The target was a helix-turn-helix transcriptional regulator from Levilactobacillus.

Target sequence: MVRKGFPLNRDYVSKPGEILAESLAALGISPGELAHRTATSPDYVAAVLRGDAQITVAFAENLAGIIEMKPAFWLRLDKNYQYFRQHGREMPPHLKK

Starting antibody Fv, with heavy (HC) and light (LC) chains each numbered sequentially: VH: DVQLKQSGPGLVQPSQSLSITCTVSGFSLTSYGIHWVRQSPGKGLEWLGVILPNGNTKYNAAFISRLTISKDNSKSQVFFKMNSLQANDTGIYYCGRDSTVFALAYWGQGTSVTVSS VL: DIQMTQTTSSLSASLGDRVTISCRASQDVAGWLNWYQQKPDGTVKLLIYYATRLQSGVPSRFSGSGSGTDYSLTISNLEQEDIATYFCQQTWGFPLTFGGGTKLEIK

Predicted starting complex, target first:
Amino acid sequence: MVRKGFPLNRDYVSKPGEILAESLAALGISPGELAHRTATSPDYVAAVLRGDAQITVAFAENLAGIIEMKPAFWLRLDKNYQYFRQHGREMPPHLKK
Amino acid sequence: DVQLKQSGPGLVQPSQSLSITCTVSGFSLTSYGIHWVRQSPGKGLEWLGVILPNGNTKYNAAFISRLTISKDNSKSQVFFKMNSLQANDTGIYYCGRDSTVFALAYWGQGTSVTVSS
Amino acid sequence: DIQMTQTTSSLSASLGDRVTISCRASQDVAGWLNWYQQKPDGTVKLLIYYATRLQSGVPSRFSGSGSGTDYSLTISNLEQEDIATYFCQQTWGFPLTFGGGTKLEIK
């Protein structure tokens, strides 16, 4: 059994960094290329991919030019993930936008 | 179980072409990229290129003029072809499955290639 | 291209020892660094990814550390099966590049 930071219940919430990493691997885009094309720092890109940083609106908008996903996809995914990290449970439907 | 099995000739004459087939199982070539890496006495491990899930390729610039990677998703086969081999191309050639952003968690058994007269 | 340097090409140690293998990148790779084990028969196995994360099925006596340009693989409590050559690899940028390897032998 491998536990990646969070207890069993984290399995209900997708990690944006893991989704992003899978997309980069599929498209053949390195983290360095991503940092360059999104005009962000290497450390920020690395932190997002690890799940340690929030996805900013600017980053999500720049991702839309690289990965065929609307900015809202990333922002919603990250909002759910950050809520889960903070509270240990999924965001209730009435708080989702 | 994820497996990558390699086949191809082990002895190649100078100026000839090298062809290796990497046959995969336990996953779909439409979901994962397949990388090629060689190991030689003079240069150690060198990344040669990748064929992506969508069929697009990226090559190491040092090899791009003579290297072609292709695949047949339905047969679960990846094809490696390198032209104009010389003595310094002698080495072991590996295919590997991309996992999380170019970490190669699964490797083929390697194909030993000798380029001689 | 990002050059990866393992200055120690060969290392001898005794069973039970703690061994540290170093790797340096020619530029900051922001923790995008992997470690591989190659057995004498040529079999290659991923040990560590993202500089510090243990791959599934790898014994916990293996650990990775480092940041920026300087990275290390540590093997605690060395065992006979650890006879191998160890390679670092950066994945920050294409082309992906490997260190020259550190061959580990048991005294």

All structures and binding outcomes here were computed from modeled complexes, not measured.

The first variant combined HC F102H, LC W92H and LC F94L. HC Phe102 had packed against target Ala25 and Gly28 through Ser30, and LC Phe94 against Gly28 and Ser30. LC Trp92 had covered Pro31, Gly32 and Pro42, with backbone hydrogen bonds to Ser30 and Gly32. Compared with the starting template, the variant showed a large loss of predicted affinity. No reliable pose emerged, perhaps because three aromatic contacts were disturbed at once.

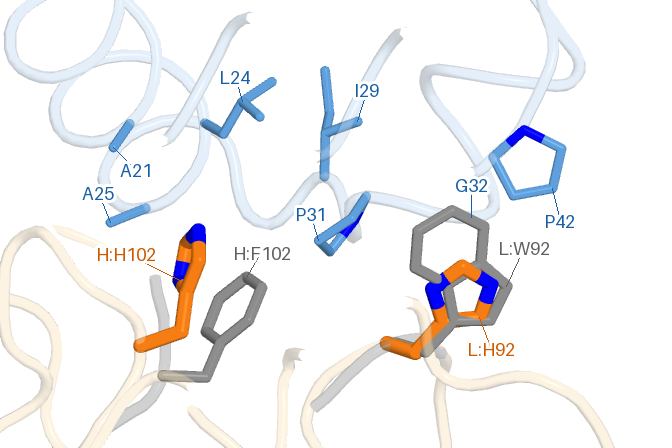
HC F102H and LC W92H overlaid on the template pose near target Ala25, Ile29 and Pro31, with old side chains gray, new ones orange and target residues blue. Only one of the repeated predictions is pictured each time, with dashes for its possible hydrogen bonds; a bond that most other predictions lack is treated as absent in the text.

LC W92D changed only the tryptophan lying over target Pro31, Gly32 and Pro42. It was a much weaker predicted binder than the template and could not be placed confidently. A small, charged aspartate probably could not replace a broad ring on this nonpolar patch.

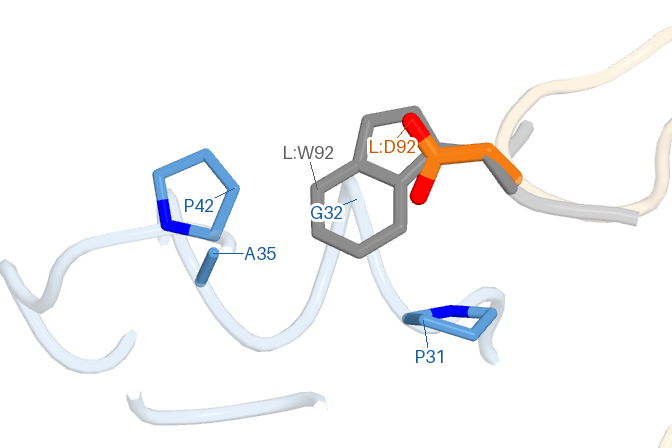
LC W92D overlaid on the template pose by target Pro31, Gly32 and Pro42.

HC L52Y replaced a CDR-H2 leucine resting on target Leu27 and Gly28. This was predicted to leave a far poorer binder. The pose was uncertain, but a rigid ring may have been too bulky so near the target backbone.

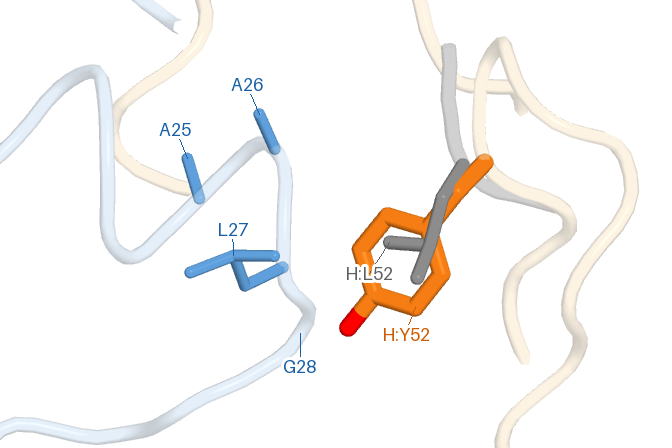
HC L52Y beside target Leu27 and Gly28.

LC G93D added a side chain where CDR-L3 had only grazed target Ser30. Predicted binding improved, and this became the template. Asp93 hydrogen-bonded to Ser30, likely supplying a polar partner that glycine could not.

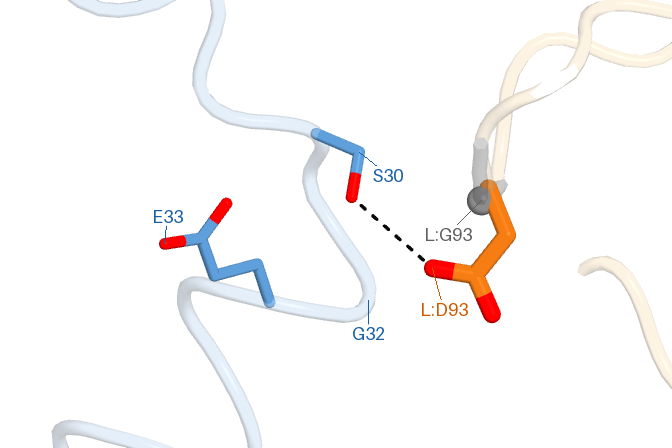
LC G93D beside target Ser30, Gly32 and Glu33.

HC D98L altered a CDR-H3 aspartate that brushed target Ala25. Predicted affinity was essentially unchanged, so the template stayed. Leucine also made little contact. HC Phe102 traded target Gly28 and Ile29 for Ala21 and Leu24, and LC Trp32 reached Ala46, apparently without net benefit.

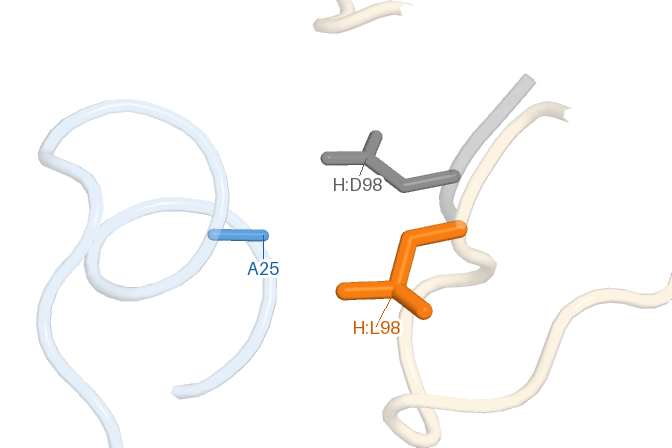
HC D98L near target Ala25.

HC P53I came with LC T91V. The proline had packed on target Ala26, while the threonine had scarcely reached Pro31. The pair was a much weaker predicted binder, with no dependable pose. Losing proline's constraint may have reshaped CDR-H2, though neither substitution was tested alone.

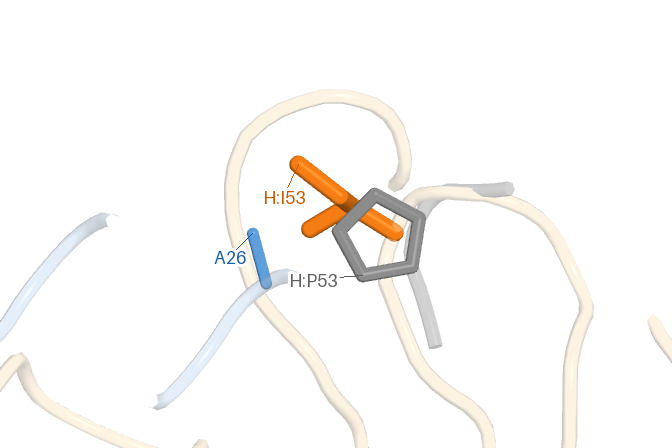
HC P53I beside target Ala26.

HC F102Y and HC A103S changed the ring on target Ala25 and Gly28 through Ser30, plus a neighbor without steady contact. They were predicted to make a better binder and were both kept. Tyr102 still packed on Ala25 and Ile29 and now hydrogen-bonded to the backbone of Leu24 and Ile29. Its hydroxyl was the likely contributor, although an indirect effect of Ser103, which made no lasting contact, remained possible.

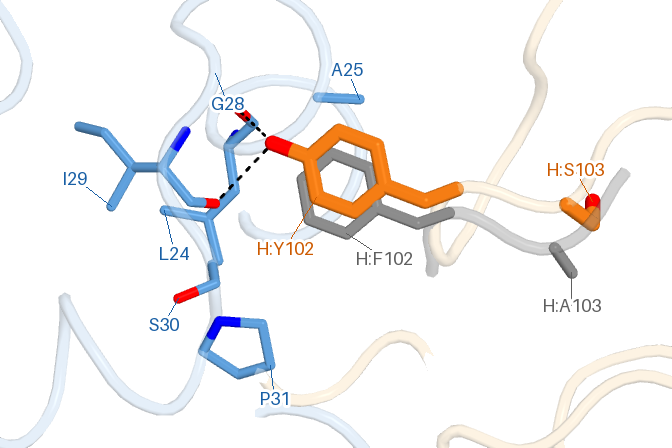
HC F102Y and A103S near target Leu24, Ala25 and Ile29.

HC G33S, at a position without steady contact, was paired with LC F94W, whose phenylalanine had lain on target Ser30. Modeled binding weakened sharply. LC Trp94 covered Gly28 and Ser30, HC Ser33 grazed Ala25, and LC Arg53 gained a salt bridge to Glu18. However, that arginine also approached the like-charged Lys15, and HC Pro53 left Ala26. The added bulk may have disturbed the fit.

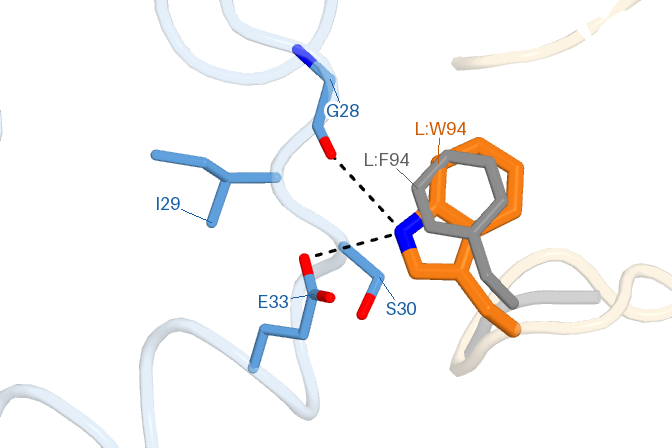
LC F94W beside target Gly28, Ser30 and Glu33.

HC S31P, HC L52E and LC Y50F came next. The serine had no stable contact, the leucine had rested on target Gly28, and the tyrosine on Arg50. Predicted affinity fell far below the template's, and no trustworthy pose remained. Burying a charge against Gly28 was one plausible cost, but the three effects could not be separated.

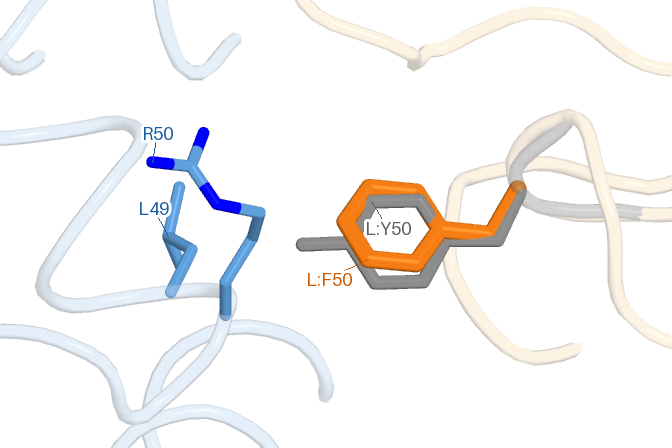
LC Y50F overlaid on the template pose by target Leu49 and Arg50.

LC W32M replaced a CDR-L1 tryptophan packed on target Pro31 and Leu49. It was a stronger predicted binder and became the template. Methionine kept both contacts and added Ala46. Meanwhile, HC Val101 reached Pro31, LC Tyr50 reached Leu49, and LC Arg53 hydrogen-bonded to the Arg50 backbone. A slimmer, flexible side chain probably let its neighbors settle closer.

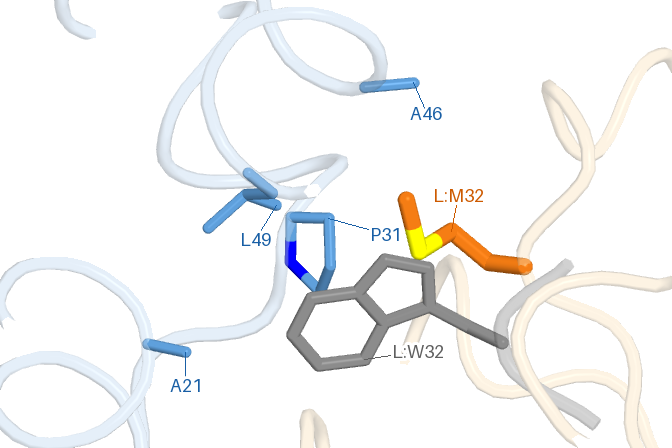
LC W32M among target Pro31, Ala46 and Leu49.

LC D93N neutralized the aspartate bonded to target Ser30. This was predicted to leave binding about the same, and Asp93 stayed. Asparagine kept the hydrogen bond, suggesting that it mattered more than the charge, while HC Val101 picked up Leu49.

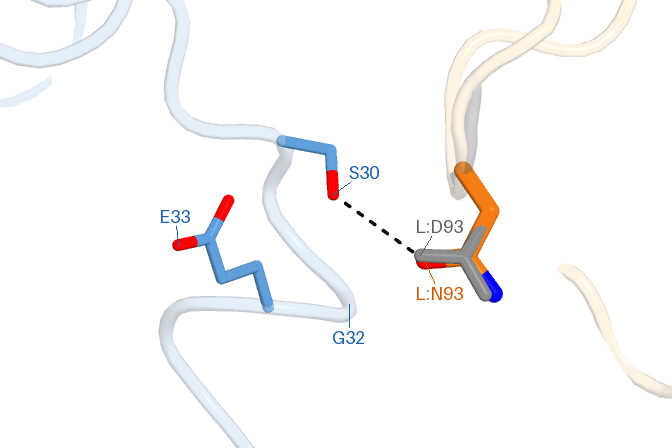
LC D93N beside target Ser30, Gly32 and Glu33.

HC I34V, HC V101L and LC T91I were introduced together. HC Ile34 had no steady contact, HC Val101 had packed on target Pro31, and LC Thr91 had skimmed it. Predicted binding improved, and all three entered the template. Leu101 spanned Ala21, Leu24, Ala25, Pro31 and Leu49, while Val34 and Ile91 added no contacts. LC Met32 gave up Leu49, the LC Gly31 backbone bonded to Arg50, and LC Arg53 no longer had its charge close to that arginine's. Better filling of a hydrophobic pocket seemed the likeliest explanation, though it was not isolated.

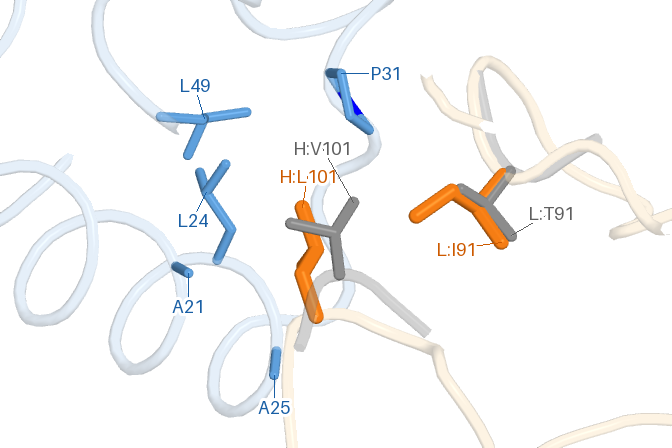
HC V101L and LC T91I near target Ala21, Leu24, Pro31 and Leu49.

LC R53E reversed the charge of a CDR-L2 arginine that had packed on target Arg50 and bonded to its backbone. Predicted affinity showed no real change, and the template stood. Glutamate made no steady contact, and HC Leu101 lost Leu49. The contacts did not explain why this cost so little.

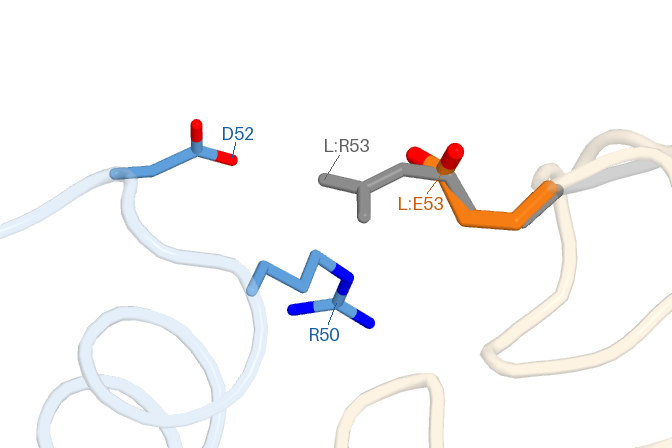
LC R53E near target Arg50 and Asp52.

HC L101N swapped the leucine among target Ala21, Leu24, Ala25, Pro31 and Leu49 for a similarly sized polar residue. It was a far weaker predicted binder and lacked a convincing pose. An amide would probably pay to shed water here and find few hydrogen-bonding partners in return.

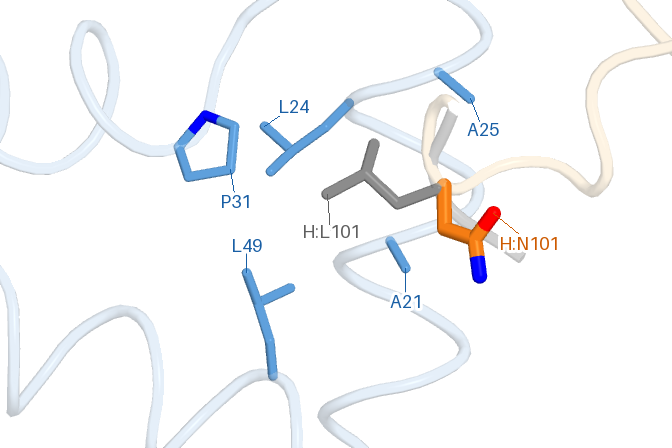
HC L101N overlaid on the template pose among target Ala21, Leu24, Pro31 and Leu49.

HC D98N, HC Y102R and LC G31S were combined. The aspartate had grazed target Ala25, the tyrosine had packed on Ala25 and Ile29 and bonded to the Leu24 and Ile29 backbone, and the glycine had bonded to Arg50. The set was predicted to leave a much poorer binder. The pose shifted, and HC Leu101 lost Ala21, Leu24 and Ala25. Arg102 kept only the Ile29 bond, Asn98 still grazed Ala25, and Ser31 only brushed Arg50. Losing either the ring or the glycine could have unseated the loops.

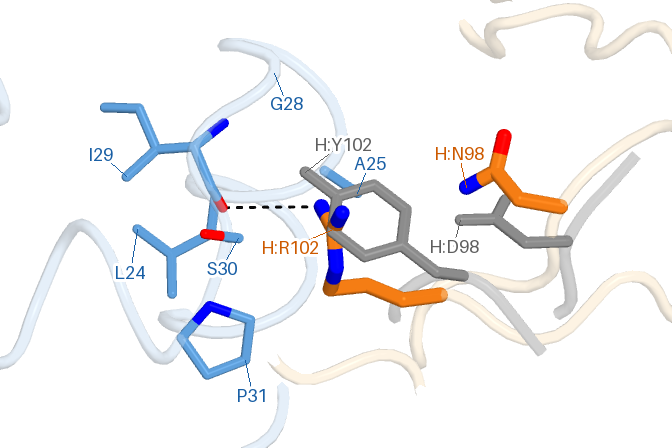
HC Y102R and D98N near target Leu24, Ala25 and Ile29.

The best design carried HC I34V, V101L, F102Y and A103S with LC W32M, T91I and G93D. It had a confidently modeled interface and far better predicted binding than the start.

Its sequence: VH: DVQLKQSGPGLVQPSQSLSITCTVSGFSLTSYGVHWVRQSPGKGLEWLGVILPNGNTKYNAAFISRLTISKDNSKSQVFFKMNSLQANDTGIYYCGRDSTLYSLAYWGQGTSVTVSS VL: DIQMTQTTSSLSASLGDRVTISCRASQDVAGMLNWYQQKPDGTVKLLIYYATRLQSGVPSRFSGSGSGTDYSLTISNLEQEDIATYFCQQIWDFPLTFGGGTKLEIK

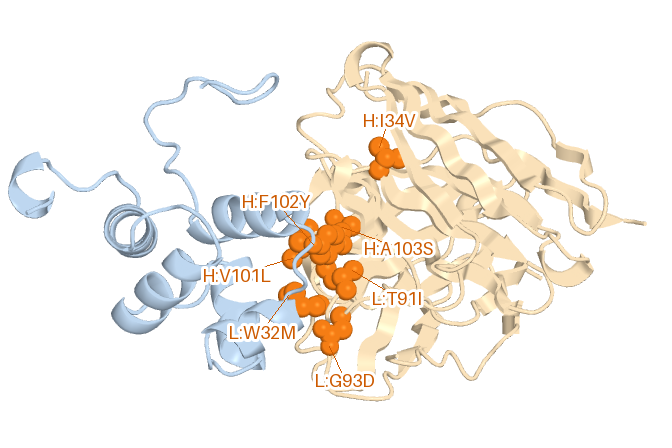
The whole final complex, with the target pale blue, the binder pale orange and side chains differing from the start as orange spheres.

Overall, the predictions favored hydrophobic packing around target Pro31, bordered by hydrogen bonds. That meant leucine at HC 101 against Ala21, Leu24, Ala25 and Leu49, flexible methionine at LC 32, and tryptophan at LC 92 over Gly32 and Pro42. They also favored tyrosine at HC 102 for the backbone of Leu24 and Ile29, and aspartate or asparagine at LC 93 for Ser30. HC Leu52, Pro53 and Lys58 and LC Phe94 held the stretch from Ala26 to Ser30, while LC Ala30, Gly31 and Tyr50 met Arg50.

The clearest things to avoid were a polar residue at HC 101, a small charged one at LC 92 and a bulky ring at HC 52. Charge swaps at the periphery, whether HC D98L or LC R53E, made little predicted difference.